# Fitting a nanobody to an archaeal DUF2769 protein

The surface this nanobody covers is a patchwork of loops and helices on a DUF2769 domain-containing protein from Archaea. It includes a positively charged loop, a hydrophobic valine and phenylalanine pair, and several acidic residues on helices.

Target sequence: MDKFEDKCTNLKGMDDQERTGNVEEMEKKCICPDCPTYNSCASSNKEYLYCFKGGSPCITDKKRCICPDCPVYESSGLRNVFYCINGSEAEIRDSH

Starting nanobody: QVQLQESGGGLVQPGGSLRLSCAASGFTISKYSLSWVRQAPGEGREWVSDIYPGVTELFYADSVKGRFTIARDNVKNTLYLLMDSLKSDDTAVYYCARLSRERDSSGNLIYHWGQGTQVTVSS

The predicted pose of the binder on its target:
Amino acid sequence: MDKFEDKCTNLKGMDDQERTGNVEEMEKKCICPDCPTYNSCASSNKEYLYCFKGGSPCITDKKRCICPDCPVYESSGLRNVFYCINGSEAEIRDSH
Amino acid sequence: QVQLQESGGGLVQPGGSLRLSCAASGFTISKYSLSWVRQAPGEGREWVSDIYPGVTELFYADSVKGRFTIARDNVKNTLYLLMDSLKSDDTAVYYCARLSRERDSSGNLIYHWGQGTQVTVSS
Repeated sequence: MDKFEDKCTNLKGMDDQERTGNVEEMEKKCICPDCPTYNSCASSNKEYLYCFKGGSPCITDKKRCICPDCPVYESSGLRNVFYCINGSEAEIRDSH
Repeated sequence: QVQLQESGGGLVQPGGSLRLSCAASGFTISKYSLSWVRQAPGEGREWVSDIYPGVTELFYADSVKGRFTIARDNVKNTLYLLMDSLKSDDTAVYYCARLSRERDSSGNLIYHWGQGTQVTVSS
């Protein structure tokens, strides 16, 4: 079980309040708003954490990706890119 | 300490080729995104190409697609930019960059930059 799978298992084991607090901590560290691919629609909807929440309804134009340099990426054992377009880490792993 | 050092720039005729190198130390390049960024005199910085860890997906600016190739050698811990079909518009100082994961006092993301290498394309 890699670091991402361990993190997912831990999150599933939390109650709702504890899980919400963990998500909020990740949102604080999230650098999606600084990404060149992040647009005004995403900003207006306050979108964060595509890597866990899934792809953006706002983003269709792929530019550059900064996900591998995000603190959440490192701490969560992520290994993919362009989560805003491709979906969450879990969804990408499930689609092979 | 993270360090990046570019080399391989020079003077070349239009249509010519160059290979730029960026020697990295203080980190393993296969674990991070790496970028080539260029700056022409009197202009802002233009992001030319990115390579991402663990995936085959890449970024190229529209102005260089089909002419430039980003690559890395994980054994030498070195990033490359292979430039073909060079044009006068490619004249710039070329930098390699890695995100530092820190923010400055204004809240902007900070990058580690090399010193740059000059590429001049002229007849």

Every structure and binding outcome here is a computed prediction, not a measurement. Numbering runs sequentially along each chain and follows no antibody scheme. Mutations are always in the nanobody, whose binding loops are CDR1, CDR2 and CDR3. Each design is built on and compared with the baseline, the best design so far.

## 1. R101F and R103H

Q: I only have budget for designs predicted to bind better. Does R101F with R103H qualify?

A: It doesn't; predicted binding drops sharply. In the baseline's CDR3, R101 hydrogen-bonds to the backbone of target P68 and D69 and forms a salt bridge with target E74, while R103 pairs with target D34. With both arginines replaced, the nanobody has no reliable placement. Lost charge pairing is a plausible cause, but this design cannot separate the two mutations.

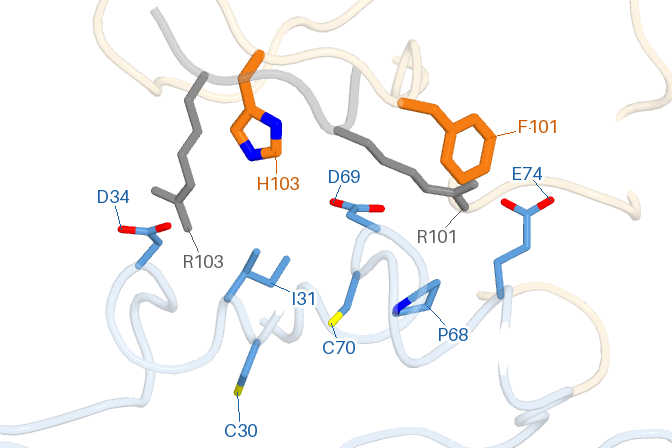
R101F and R103H near target D34, P68, D69 and E74, with old side chains in gray, new ones in orange and target residues in blue. Each close-up shows one of several predicted models, with close polar atoms joined by dashes; the text goes by what most predictions agree on, which may be fewer bonds.

## 2. Y52R and E57D

Q: Is Y52R with E57D favourable or unfavourable for binding?

A: Strongly unfavourable, by prediction. In CDR2, Y52 hydrogen-bonds to the backbone of target C65, E57 pairs with target K62, and both rest against target V81 and F82. The mutant's binding position is uncertain. Arginine may suit that hydrophobic patch poorly, and the shorter aspartate may struggle to reach the lysine.

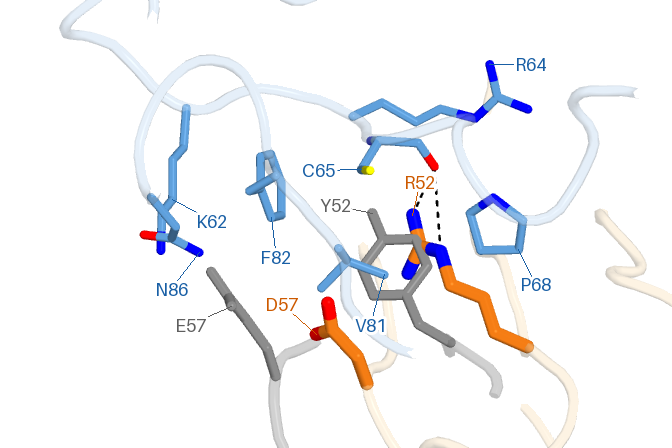
Y52R and E57D beside target K62, C65, V81 and F82.

## 3. E57Y

Q: Does E57Y leave binding intact?

A: No, it impairs predicted binding. The tyrosine still meets target F82, but the salt bridge to target K62 goes, and neither it nor the nanobody's Y52 now lies against target V81. An aromatic ring seems a poor trade for the charge.

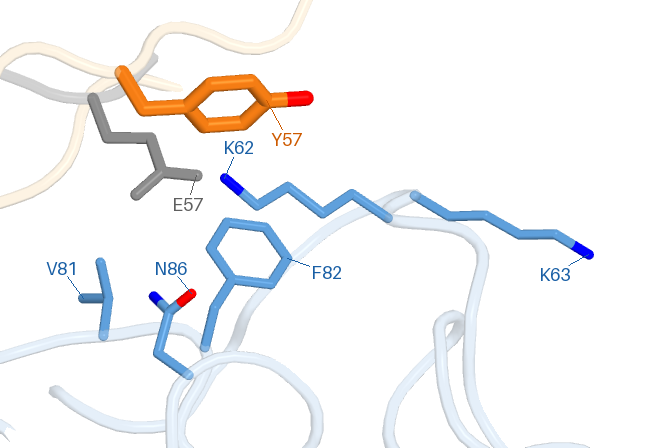
E57Y with target K62, V81 and F82.

## 4. R103V

Q: Does R103V earn a place in the budget?

A: It doesn't; modelled binding falls steeply. Valine is short and uncharged, so it cannot reproduce the salt bridge to target D34, and no dependable complex emerges. As the only mutation, it points to R103 as an anchor.

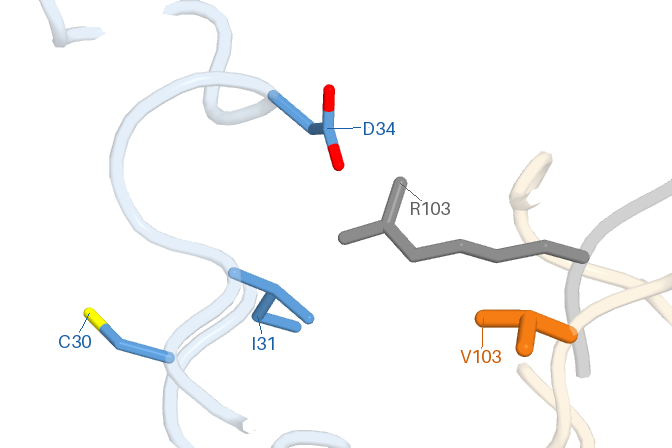
R103V next to target C30, I31 and D34.

## 5. D50R and R101H

Q: Do D50R and R101H together help or hurt?

A: They hurt predicted binding badly. The baseline's D50, in CDR2, forms a salt bridge with target R64, and its R101 engages target P68, D69 and E74. The mutant cannot be placed with confidence. D50R would set two positive charges face to face, making it a likely culprit, though it is not tested alone.

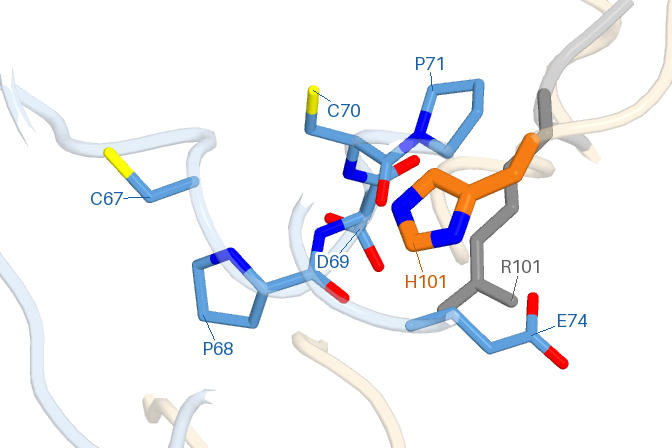
R101H laid onto the baseline's pose, near target P68, D69 and E74.

## 6. Y32R and V55N

Q: Does binding survive Y32R with V55N?

A: Yes, it is predicted to be essentially untouched, and the baseline stays. In CDR1, Y32 only grazes target D69, whereas arginine forms a salt bridge with it. In CDR2, asparagine gives up V55's contact with target V81. The gain and loss may cancel, or both may matter little.

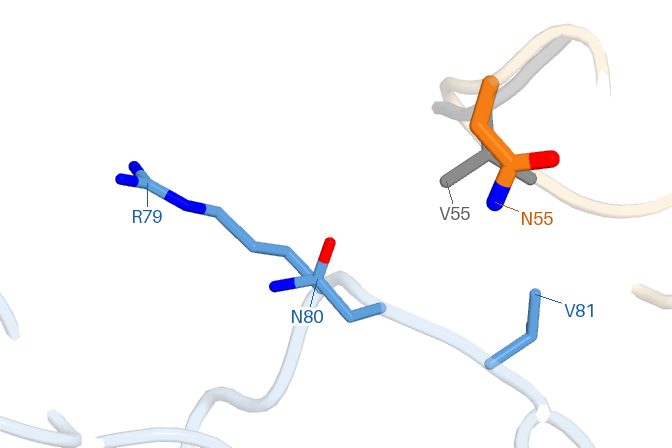
V55N beside target R79, N80 and V81.

## 7. E57P

Q: If only improvements count, does E57P make the cut?

A: No; computed binding goes down. Glutamate reaches target K62, V81 and F82, while proline holds on to none of them. Proline may also strain the backbone, but the lost salt bridge is a common thread with E57Y.

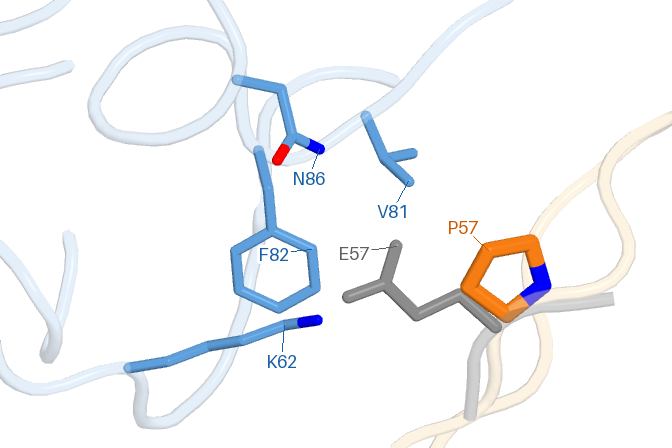
E57P near target K62, V81 and F82.

## 8. R103Y

Q: Is R103Y favourable or unfavourable?

A: Very unfavourable in the prediction. The baseline's salt bridge to target D34 is no longer possible, and the nanobody finds no convincing position. A large neutral side chain fails here as a small one does, which suggests that the positive charge matters.

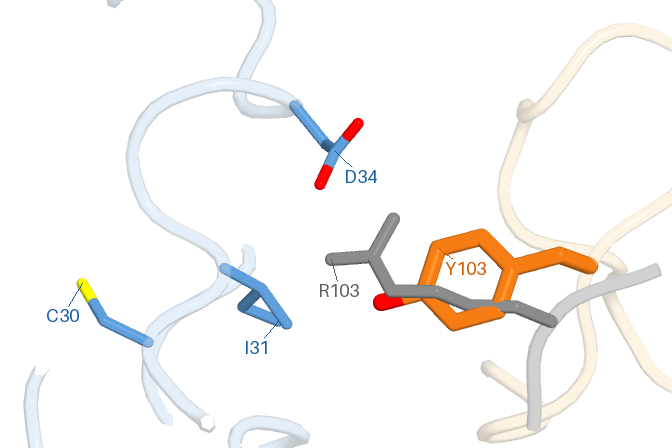
R103Y laid onto the baseline's pose, with target C30, I31 and D34.

## 9. R101S

Q: Does R101S leave binding intact?

A: Yes, predicted binding is about the same, so the baseline stands. Serine keeps none of arginine's interactions with target P68, D69 and E74. Those contacts look impressive but apparently add little, perhaps because they only just repay the cost of pulling a flexible, charged side chain away from water.

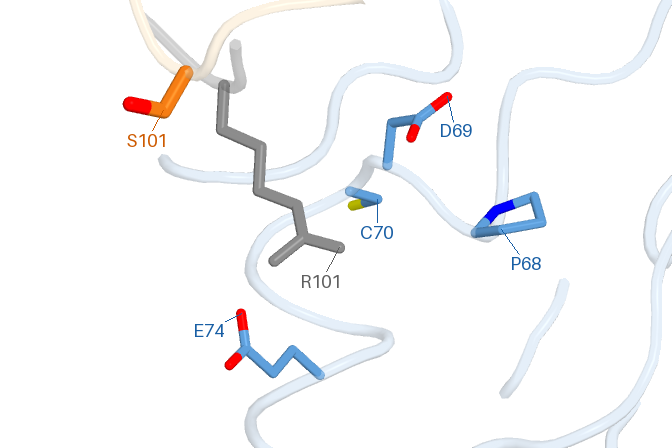
R101S with target P68, D69 and E74.

## 10. Y52I and F59V

Q: Does Y52I with F59V qualify as an improvement?

A: It doesn't; expected binding is far weaker. In the baseline's CDR2, Y52 sits against target C65, V81 and F82, and F59 lies along target K63 and R64. The mutant yields no trustworthy complex. Its smaller, branched side chains remain hydrophobic, so the shape of either ring, or tyrosine's hydrogen bond, may be what is missing.

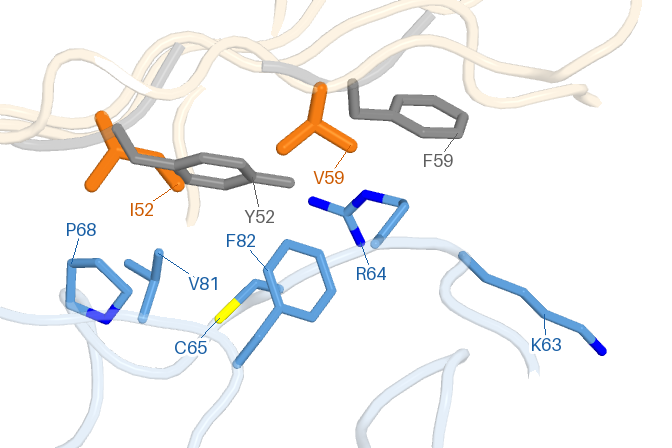
Y52I and F59V among target K63, R64, C65, V81 and F82.

## 11. F59Y and R101F

Q: Is the pairing of F59Y and R101F favourable or unfavourable?

A: Unfavourable, as modelled. The new Y59 keeps the contacts with target K63 and R64, while F101 loses arginine's polar interactions and only brushes target D69. Since R101S sheds those interactions harmlessly, their loss is an unlikely explanation. The cost could come from the ring at 101 or the hydroxyl at 59.

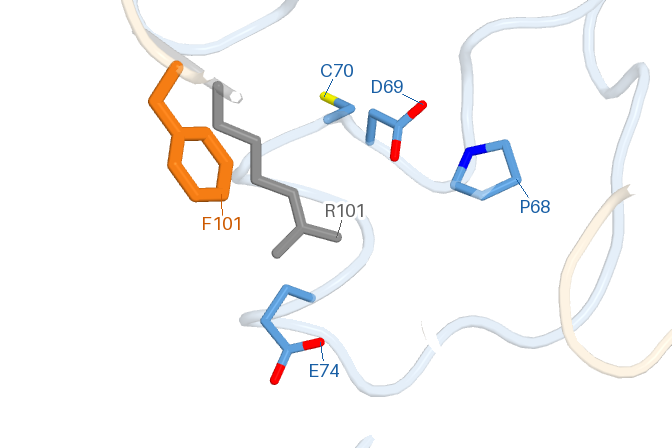
R101F beside target P68, D69 and E74.

## 12. D50E

Q: Does binding hold up under D50E?

A: Yes, and it is predicted to improve, so D50E joins the baseline. Both acids form a salt bridge with target R64. Glutamate's extra methylene may allow a more comfortable geometry, although the contacts alone do not explain the gain.

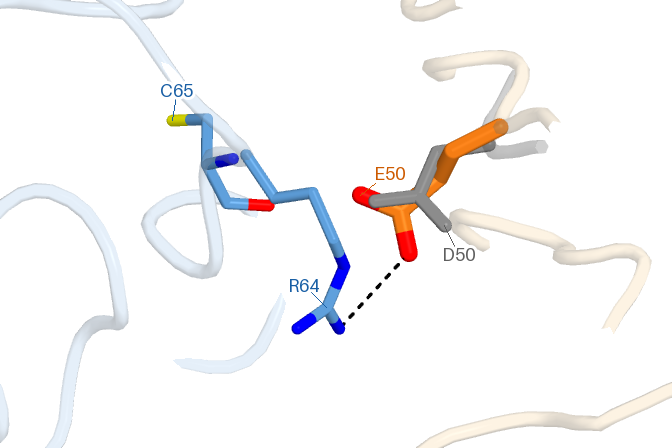
D50E with target R64 and C65.

## 13. R101L

Q: Is R101L worth a budget reserved for improvements?

A: No; predicted binding is flat, and the mutation is not kept. In this baseline, R101 hydrogen-bonds to the backbone of target P68 and pairs with target D69 and E74. Leucine trades all that for a nonpolar contact with target P71. As with serine, the charge appears dispensable.

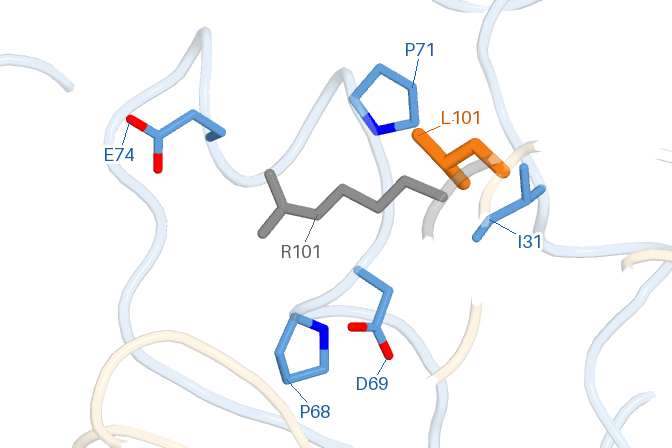
R101L near target P68, D69, P71 and E74.

## 14. P53Y and Y111F

Q: Do P53Y and Y111F work for or against binding?

A: Heavily against it, by prediction. In CDR2, tyrosine keeps P53's contact with target P68 and adds target Y73. The nanobody's Y52 and V55 also pick up target P68 and N80, respectively. In CDR3, however, phenylalanine loses Y111's hydrogen bond to target R64. That loss, or the removal of a loop-stiffening proline, may outweigh the extra packing.

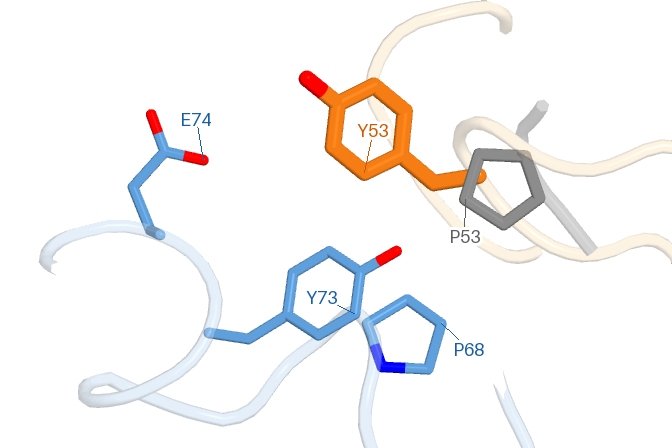
P53Y beside target P68, Y73 and E74.

## 15. P53N and F59V

Q: Do P53N and F59V leave binding intact?

A: No, they severely impair modelled binding. Asparagine merely skims target P68 and Y73, where proline sits snugly on the former. Valine contacts target F82 instead of K63 and R64, and the nanobody's V55 gains target N80. Both designs containing F59V fare badly, as do both that replace P53, but neither position is tested alone.

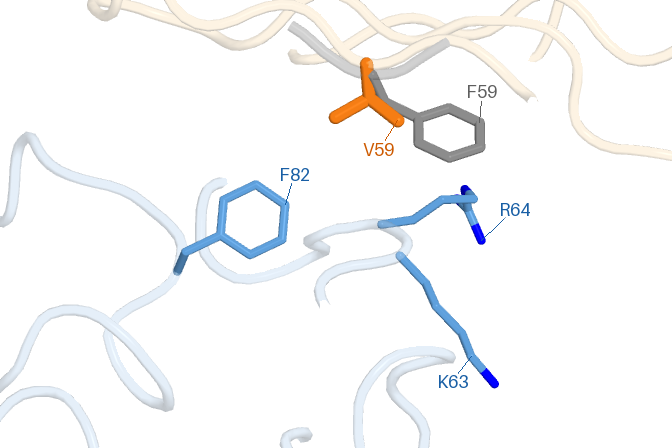
F59V with target K63, R64 and F82.

## 16. E50D and I110Y

Q: With room only for improvements, does E50D with I110Y qualify?

A: It qualifies; predicted binding goes up, and this becomes the baseline. Position 50 returns to aspartate and still pairs with target R64. At CDR3 position 110, neither isoleucine nor tyrosine makes lasting contact with the target, but neighbouring L109 now reaches target I31. Tyrosine may therefore act indirectly, by shaping the loop.

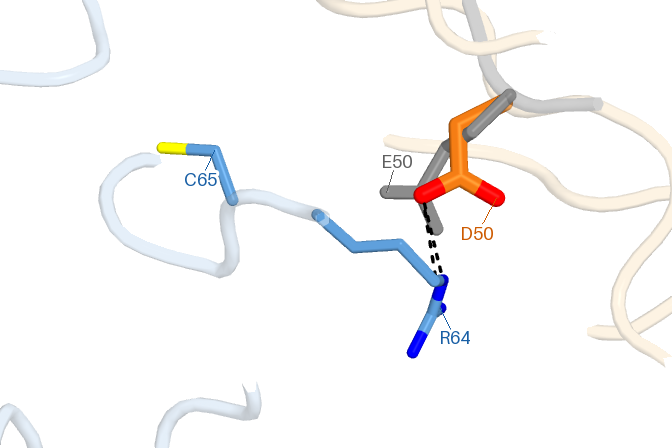
E50D with target R64 and C65.

## 17. S33G

Q: Is S33G favourable or unfavourable?

A: Unfavourable for computed binding. In CDR1, serine has only a light touch on target P68 and D69, and glycine loses it. The larger changes are in CDR2: D50 still touches target R64 but loses their salt bridge, and E57 lets go of target K62 and V81, although F59 gains target F82. Glycine's flexibility may unsettle the neighbouring loop.

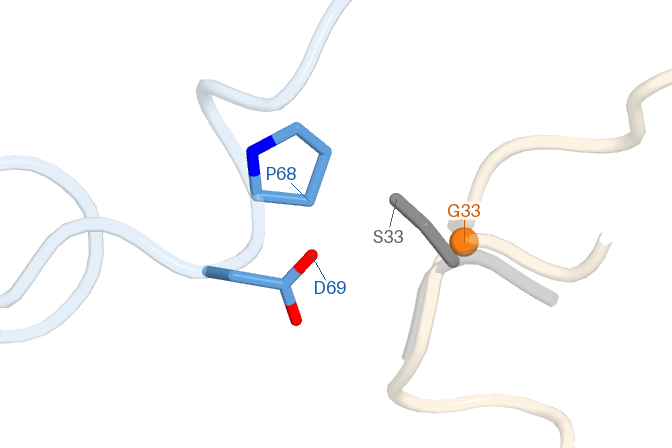
S33G near target P68 and D69.

## 18. L58E

Q: Does binding withstand L58E?

A: Yes, the prediction hardly moves, and the baseline is unchanged. Neither leucine nor glutamate engages the target consistently. This CDR2 position lies between the interface residues E57 and F59, but its side chain probably points away.

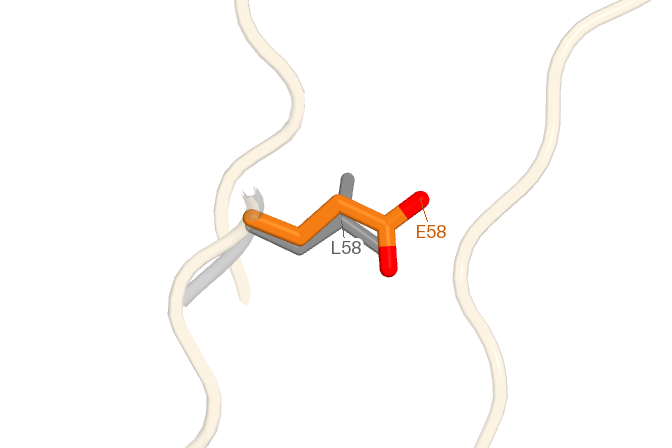
L58E, with no target residue close enough to be drawn.

## What this target wants from a binder

The best design overall is design 16: QVQLQESGGGLVQPGGSLRLSCAASGFTISKYSLSWVRQAPGEGREWVSDIYPGVTELFYADSVKGRFTIARDNVKNTLYLLMDSLKSDDTAVYYCARLSRERDSSGNLYYHWGQGTQVTVSS

It is predicted to bind better than the starting nanobody, with a confidently modelled interface. Because position 50 ends where it begins, I110Y alone accounts for that gain.

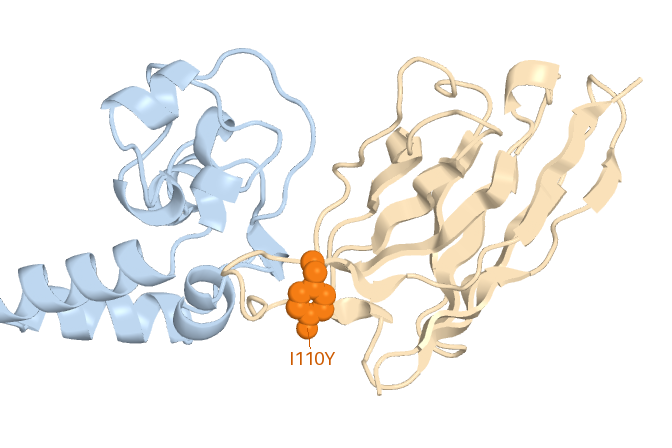
The final complex, with the target in pale blue, the nanobody in pale orange and the I110Y side chain as orange spheres.

The predictions favour matching charges at specific sites: arginine at nanobody position 103 for target D34, glutamate at 57 for target K62, and an acid at 50 for target R64. Glutamate at 50 beats aspartate in the starting background, but is untested alongside the favoured tyrosine at 110.

They also favour keeping the nanobody's Y52 against target C65, V81 and F82, its P53 on target P68, its F59 along target K63 and R64, and its Y111 hydrogen-bonded to target R64. The evidence for these positions comes only from paired mutations.

There is more freedom at nanobody position 58, which accepts glutamate, and at 101, which accepts serine or leucine despite arginine's extensive contacts. The changes to avoid, going by the predictions, are neutral replacements at 57 or 103, glycine at 33, and probably a positive charge at 50 or the loss of the aromatic rings at 52 and 59.